The surface of TniB, a transposition protein from Burkholderiales, that this nanobody covers is built mostly from helices, with a few loop residues alongside. It is mixed in character: apolar phenylalanine, leucine, methionine, alanine and cysteine side chains lie among serines, glutamates and an arginine. Nothing described here was made or tested in a laboratory; structures and binding effects alike are computed predictions. Binder residues are numbered sequentially along the chain.

Target, TniB: MISRYTPLEIPRWRESKGLRRLLAASERVLPLRKPSDFARREIVQFILSASGGLTVEISTMLNNAAELAIRNGDELIDMTHLEHVCRTTQ
Starting nanobody: QVQLVQSGGGLVQAGGSLRLSCAASVRISDFLFMGWYRQAPGKQRELVADIFYTGSTYYADSGKGRFTISRDNAKNTVYLQMNRLKPEDTAVYYCHAKEKGYLSGVAWGQGTQVTVSS

Here is the predicted structure of the unmutated complex.
Amino acid sequence: MISRYTPLEIPRWRESKGLRRLLAASERVLPLRKPSDFARREIVQFILSASGGLTVEISTMLNNAAELAIRNGDELIDMTHLEHVCRTTQ
Amino acid sequence: QVQLVQSGGGLVQAGGSLRLSCAASVRISDFLFMGWYRQAPGKQRELVADIFYTGSTYYADSGKGRFTISRDNAKNTVYLQMNRLKPEDTAVYYCHAKEKGYLSGVAWGQGTQVTVSS
């Protein structure tokens, strides 16, 4: 449990082992039947481009993509899900 | 502030073609995606097509097979080529662009009237 101090500018993720660990942890808590492999390069690069590296935007985007996959009966998240949720979030 | 300036609309006979253009005030590679919505009188605004920074494209069923979205990064411009136009395509067409940032907003162009006469 850490004390929450937010700087005036919120830090942004860059491509890193830390980001890949964050994405892997996020994947483990999603209720999907098959691994989506968020740590692969294609997904990491898209997530960073779409979210600007902000943690809250990454998690929101992934949760929305998971909801889409579940609604569609899909067993994992792929680039189609990620692009779709970006189109519909406005 | 991002500005999107549209051109290329007008009046055309059914079966004809038009190309819509949308020029951005910033590099279009800096957007997550750009594309086109349209709104006919008395109808809700609907997505027509978009193109992601990766080159991935999407087409709504109403224009699939007839419309082609493309981009020219050097000119900071996105195009919608509309072929075999029908009176049902009559609408105001709006360019839009989403900045990178999942929760960021969308910029809109001023709108371009397309009128297809029979």

In the starting design, Leu32 and Phe33 of CDR1 lay against target Ala50, Cys86 and Arg87. From CDR2, Asp50 formed a salt bridge with target Arg87, Phe52 covered target Phe46, Glu83 and Cys86, Tyr53 contacted target Phe46 and Ser49, and Ser56 hydrogen-bonded to target Glu83. In CDR3, Tyr102 was the most heavily engaged residue, reaching target Glu57, Thr60, Met61, Cys86 and Thr89 among others.

The first design combined Tyr53Ala in CDR2 with Gly101Leu in CDR3, and it ranked worse than the starting design, which remained the incumbent. Tyr53 had rested on target Phe46 and hydrogen-bonded to target Ser49; Ala53 made no lasting contact. Leu101 kept the backbone hydrogen bond to target Ala50 and added contact with target Ser51. The loss of the aromatic, polar Tyr53 side chain probably contributed, although the two substitutions were not separated.

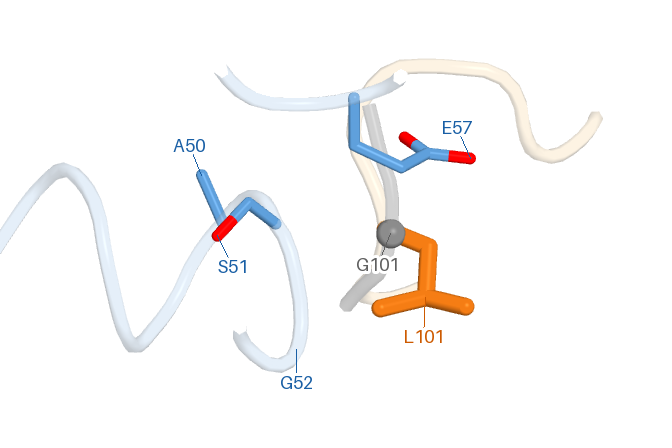
Close-up of Gly101Leu, with the old side chain in gray, the new one in orange and target residues Ala50, Ser51, Gly52 and Glu57 in blue. In every panel, a dashed line is a polar contact in that particular model; the text goes by what most predictions agree on, which may be fewer bonds.

Phe52Trp in CDR2 and Val106Tyr in CDR3 came next; together they scored level with the incumbent, which was retained. Trp52 kept the contacts of Phe52 and added target Arg87. Tyr106 still met target Gln90 and gained hydrogen bonds to the backbone of target Cys86, Arg87 and Thr89. Against this, Ser56 lost its hydrogen bond to target Glu83 and Asp50 its packing on target Arg87, so gains and losses may have offset each other.

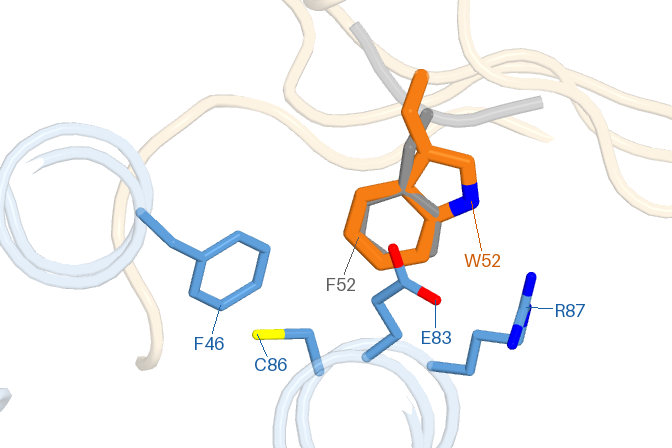
Close-up of Phe52Trp beside target residues Phe46, Glu83, Cys86 and Arg87.

In CDR1, Leu32Arg and Phe33Lys were introduced together. Predicted affinity was much lower, and the incumbent stood. Leu32 had covered target Ala50 and Cys86, and Phe33 target Cys86 and Arg87. The variant had no reliable modelled placement, so its own contacts cannot be read. A plausible reason is that two positive charges replaced apolar side chains close to the positively charged target Arg87.

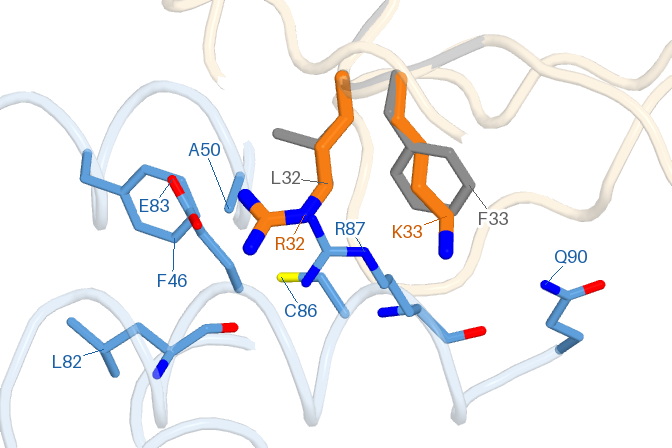
Close-up of Leu32Arg and Phe33Lys, the variant laid onto the earlier design's pose, with target residues including Ala50, Cys86 and Arg87.

A further design carried Tyr58Glu in CDR2 and Tyr102Trp in CDR3, and was predicted to impair binding severely; the incumbent was unchanged. Tyr58 had lain on target Arg87, while Tyr102 had been enclosed by many target contacts, including hydrogen bonds to Asn64 and Thr89. The larger Trp102 may not have fitted that crowded setting, but the new interface could not be modelled with confidence.

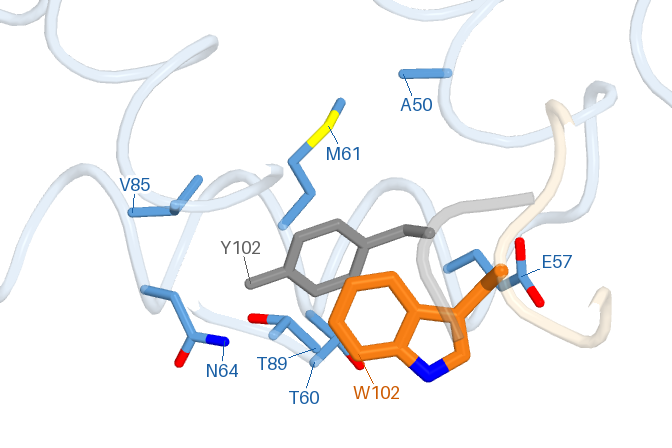
Close-up of Tyr102Trp, the variant laid onto the earlier design's pose, with target residues including Glu57, Met61, Asn64 and Thr89.

With Phe33Leu in CDR1 and Ser104Thr in CDR3, the design ranked better and became the incumbent. Leu33 only grazed target Cys86 and Arg87, where Phe33 had made fuller contact. Thr104 came lightly against target Gln90, which Ser104 had not steadily touched. These small changes do not explain the gain.

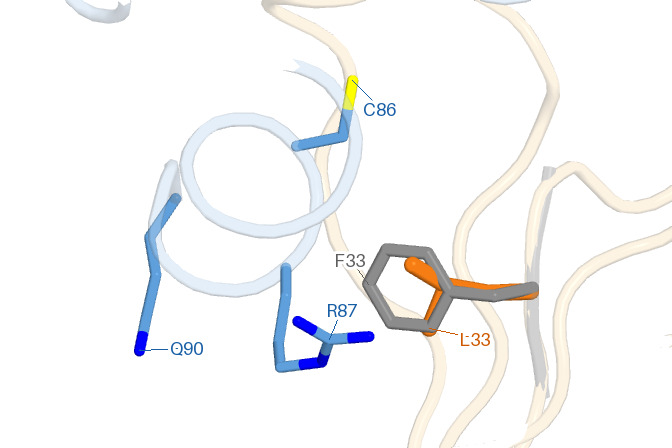
Close-up of Phe33Leu near target residues Cys86, Arg87 and Gln90.

Leu33Trp and Gly101Lys were then placed on the new incumbent, and the result scored far below it; neither was carried forward. Leu33 had made only slight contact, and Gly101 had contributed a backbone hydrogen bond to target Ala50. No dependable pose emerged for the variant. The bulk of Trp33 may have been hard to accommodate, but the pairing leaves the fault unassigned.

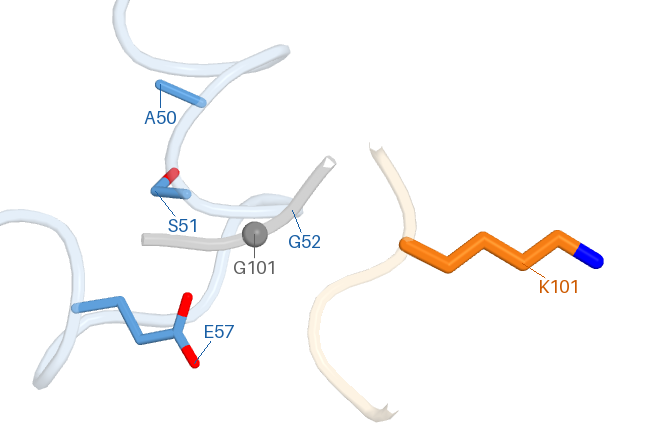
Close-up of Gly101Lys, the variant laid onto the earlier design's pose, with target residues Ala50, Ser51, Gly52 and Glu57.

Tyr58His in CDR2 was paired with Tyr102Arg in CDR3. This design was predicted to improve binding and replaced the incumbent. His58 kept the contact with target Arg87. Arg102 gave up nearly all that Tyr102 had held, touching only target Ala50 lightly. Elsewhere, the Lys98 side chain gained a hydrogen bond to the backbone of target Cys86, Gly101 a backbone hydrogen bond with target Ser49, and Leu103 contact with target Ala50. Those gains may have compensated, though the contacts do not fully account for the result.

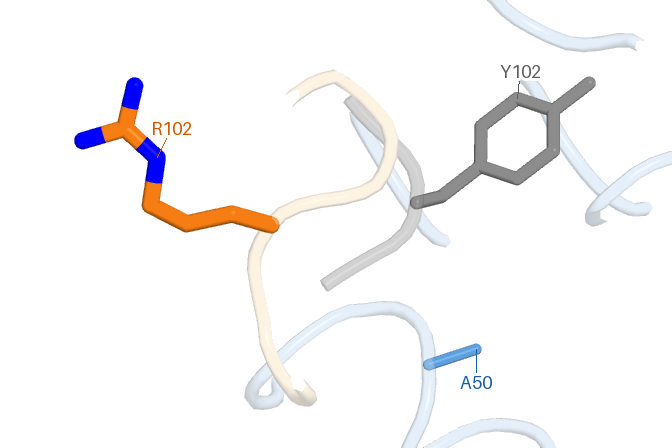
Close-up of Tyr102Arg, the old binder laid onto the new pose, with target residue Ala50.

Two neighbors in CDR2 changed next, through Phe52Trp and Tyr53Thr. The design ranked far worse, and the incumbent held. Trp52 again covered target Phe46, Glu83, Cys86 and Arg87, but Thr53 merely brushed target Ser49, losing the contact with target Phe46 and the hydrogen bond to Ser49. Ser56 also lost its bond to target Glu83. The smaller, non-aromatic Thr53 is a likely contributor, since Trp52 had earlier been tolerated in another pairing.

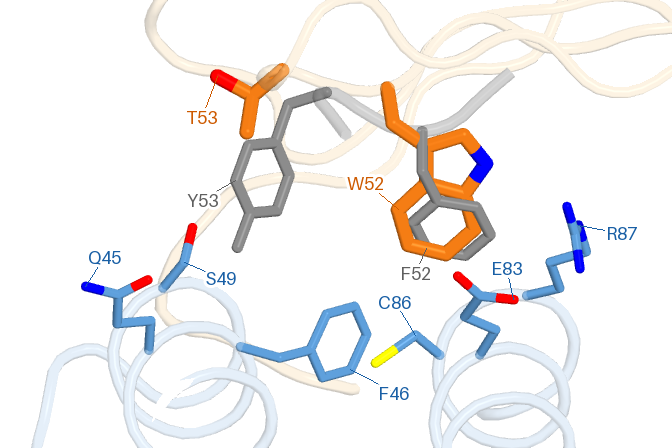
Close-up of Phe52Trp and Tyr53Thr, with target residues including Phe46, Ser49, Glu83 and Arg87.

For Asp50Trp with Phe52Tyr, also in CDR2, predicted affinity was much lower, and the incumbent was kept. Asp50 had held target Arg87 through a salt bridge, and Phe52 had covered target Phe46, Glu83 and Cys86. Although the variant's pose was too uncertain to interpret, tryptophan has no negative charge with which to replace that salt bridge.

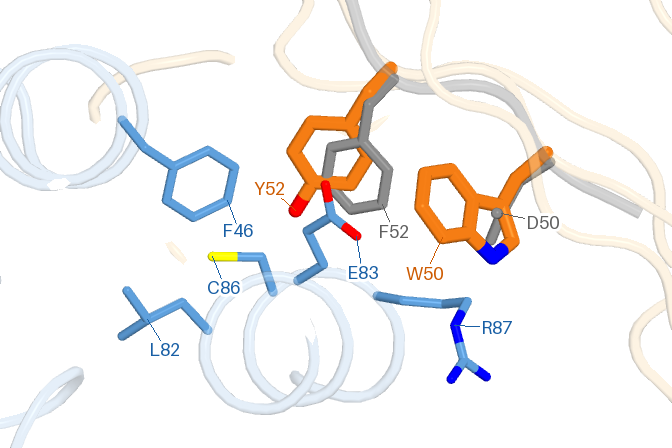
Close-up of Asp50Trp and Phe52Tyr, with target residues including Phe46, Glu83, Cys86 and Arg87.

The substitutions Phe52Ile and Gly101Arg gave a design that scored far below the incumbent and was set aside. Ile52 met target Glu83 and Arg87 but lost target Phe46 and Cys86. Arg101 kept the backbone hydrogen bond with target Ser49, lost the one with Ala50, and lay on target Gly52. Loss of the aromatic ring at position 52 may have weakened the apolar contact.

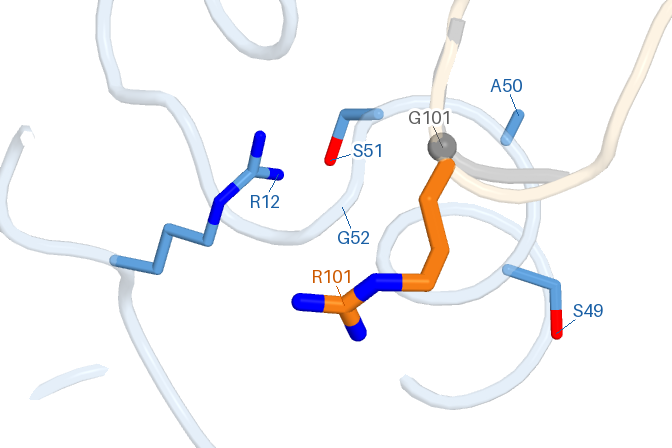
Close-up of Gly101Arg, with target residues Arg12, Ser49, Ala50, Ser51 and Gly52.

Tyr53Phe and Ser56Ile removed a hydroxyl group from each of two CDR2 positions. Binding was predicted to be greatly impaired, leaving the incumbent in place. Phe53 still rested on target Phe46 and Ser49 but lost the hydrogen bond to Ser49; Ile56 lost the bond to target Glu83 and barely met it. The loss of both polar interactions is a reasonable explanation.

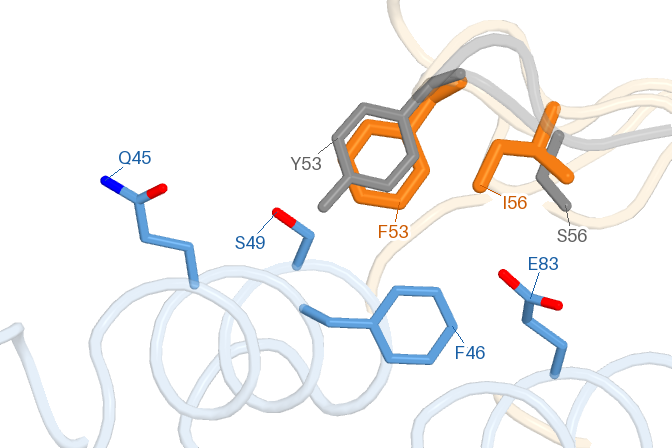
Close-up of Tyr53Phe and Ser56Ile, with target residues Gln45, Phe46, Ser49 and Glu83.

Position 56 changed again in Ser56Tyr, now with Thr104Ser in CDR3. This design ranked far worse, so the incumbent remained. Tyr56 lay against target Glu83 without the hydrogen bond that Ser56 had made, while Ser104 preserved contact with target Gln90. The lost bond may have mattered, perhaps along with the greater bulk of tyrosine.

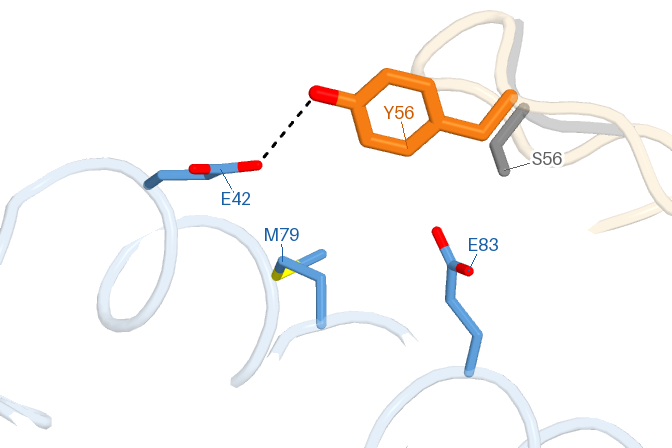
Close-up of Ser56Tyr, with target residues Glu42, Met79 and Glu83.

Phe52Arg was combined with Thr104Tyr, and the design scored far below the incumbent, which was not displaced. Phe52 had covered target Phe46, Glu83 and Cys86, and Thr104 had lain on target Gln90. What replaced these contacts is unknown, as no pose could be trusted. A charged side chain was probably a poor substitute for an aromatic one beside target Phe46.

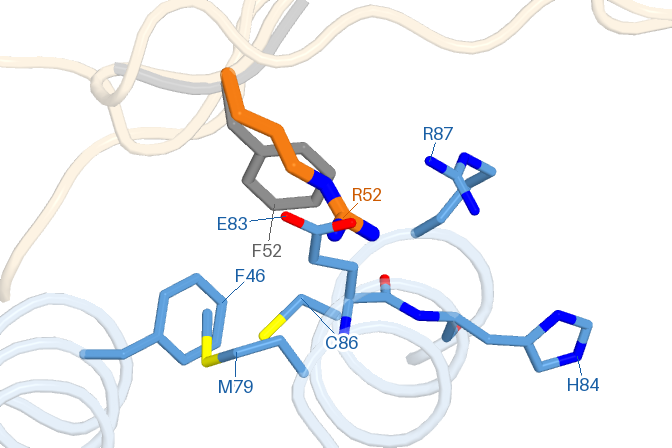
Close-up of Phe52Arg, the variant laid onto the earlier design's pose, with target residues including Phe46, Glu83, Cys86 and Arg87.

Leu32Ala in CDR1 and Phe52Asp in CDR2 altered two apolar contact residues at once. Predicted affinity fell heavily, and the incumbent was retained. Leu32 had covered target Ala50 and Cys86; Phe52 had also reached Cys86, along with Phe46 and Glu83. The modelled pose was unreliable, but the loss of so much apolar surface offers a plausible cause.

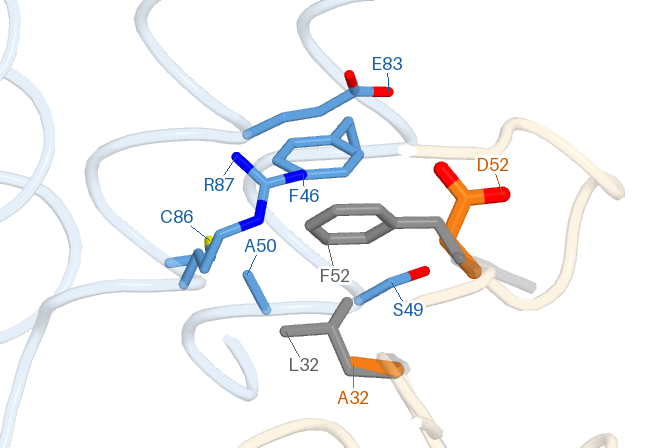
Close-up of Leu32Ala and Phe52Asp, the variant laid onto the earlier design's pose, with target residues including Phe46, Ala50, Glu83 and Cys86.

Leu33Ala in CDR1 and Gly101Tyr in CDR3 produced a design that ranked better and became the incumbent. Ala33 gave up only the faint contacts of Leu33. Tyr101 kept the backbone hydrogen bond with target Ser49, lost that with Ala50, and gained side-chain contact with target Ser49 and Gly52. Leu103 also regained a backbone hydrogen bond to target Glu57. The added tyrosine contact may have helped, although Ala33 changed alongside it.

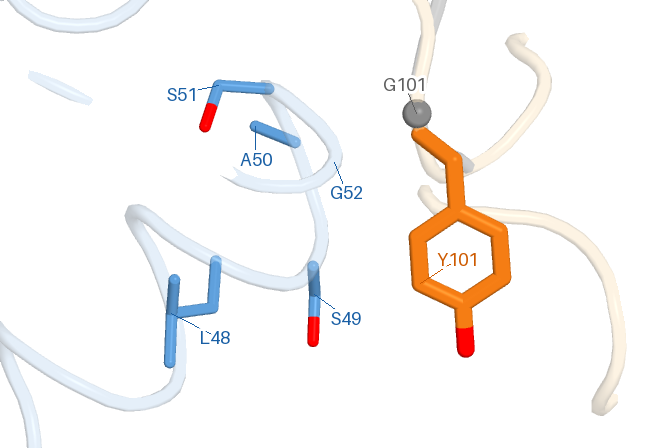
Close-up of Gly101Tyr, with target residues Leu48, Ser49, Ala50, Ser51 and Gly52.

Leu32Ala returned, this time with His58Tyr in CDR2, and the design was predicted to bind far more weakly than the incumbent, which stayed. Ala32 only skimmed target Cys86, whereas Leu32 had covered target Ser49, Ala50 and Cys86. Tyr58 still met target Arg87. The shortened apolar side chain at position 32 is therefore the more visible loss, though not a proven cause.

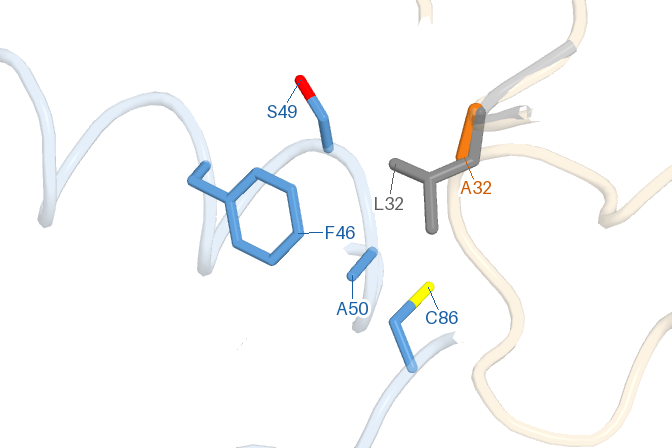
Close-up of Leu32Ala, with target residues Phe46, Ser49, Ala50 and Cys86.

Lys98Ser and Thr104Ile, both in CDR3, yielded a design that ranked far worse and left the incumbent standing. The Lys98 side chain had hydrogen-bonded to the backbone of target Cys86 and Thr89; Ser98 made no steady contact. Ile104 likewise lost target Gln90. Serine was probably too short to replace the lysine's interactions.

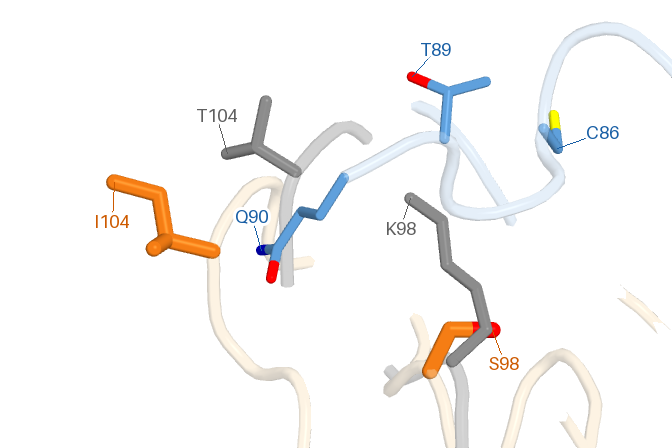
Close-up of Lys98Ser and Thr104Ile, with target residues Cys86, Thr89 and Gln90.

The best design overall was therefore the one that introduced Leu33Ala and Gly101Tyr. Relative to the start it carried Phe33Ala, Tyr58His, Gly101Tyr, Tyr102Arg and Ser104Thr, and it ranked far better.

Best design: QVQLVQSGGGLVQAGGSLRLSCAASVRISDFLAMGWYRQAPGKQRELVADIFYTGSTHYADSGKGRFTISRDNAKNTVYLQMNRLKPEDTAVYYCHAKEKYRLTGVAWGQGTQVTVSS

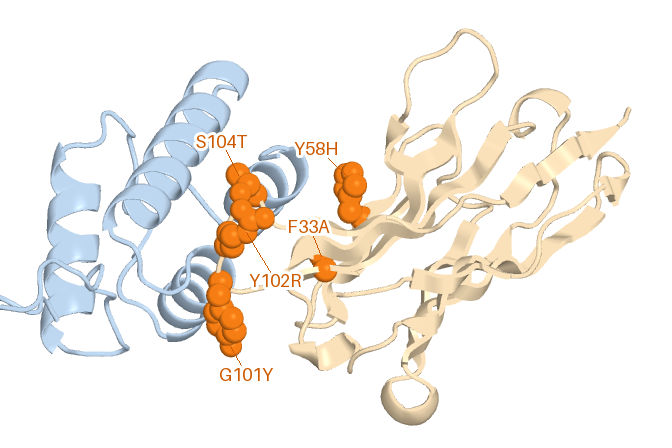
The whole final complex, with the target in pale blue, the binder in pale orange and the side chains that differ from the start as orange spheres.

For this target, the predictions favored an apolar and aromatic center flanked by specific polar contacts. Leu32 suited target Ser49, Ala50 and Cys86; alanine and arginine there appeared only in losing designs. Phe52 suited target Phe46, Glu83 and Cys86. Tryptophan was tolerated there once, while designs with isoleucine, tyrosine, arginine or aspartate all fell far behind. Tyr53 appeared to need both its ring and its hydrogen bond to target Ser49, and Ser56 a small polar side chain for target Glu83. Asp50 offered the negative charge that pairs with target Arg87, and Lys98 the reach to hydrogen-bond to the backbone of target Cys86 and Thr89.

Other positions favored restraint or a particular exchange. Position 33 did best with small side chains, and lysine or tryptophan there is best avoided. Tyrosine at 101 was favored over glycine, whereas leucine, lysine and arginine appeared in weaker designs. Arginine at 102 and histidine at 58 entered together, so their separate merits remain open, as does that of threonine at 104, which lay on target Gln90. Because every design paired two substitutions, these preferences are predicted tendencies, not isolated effects.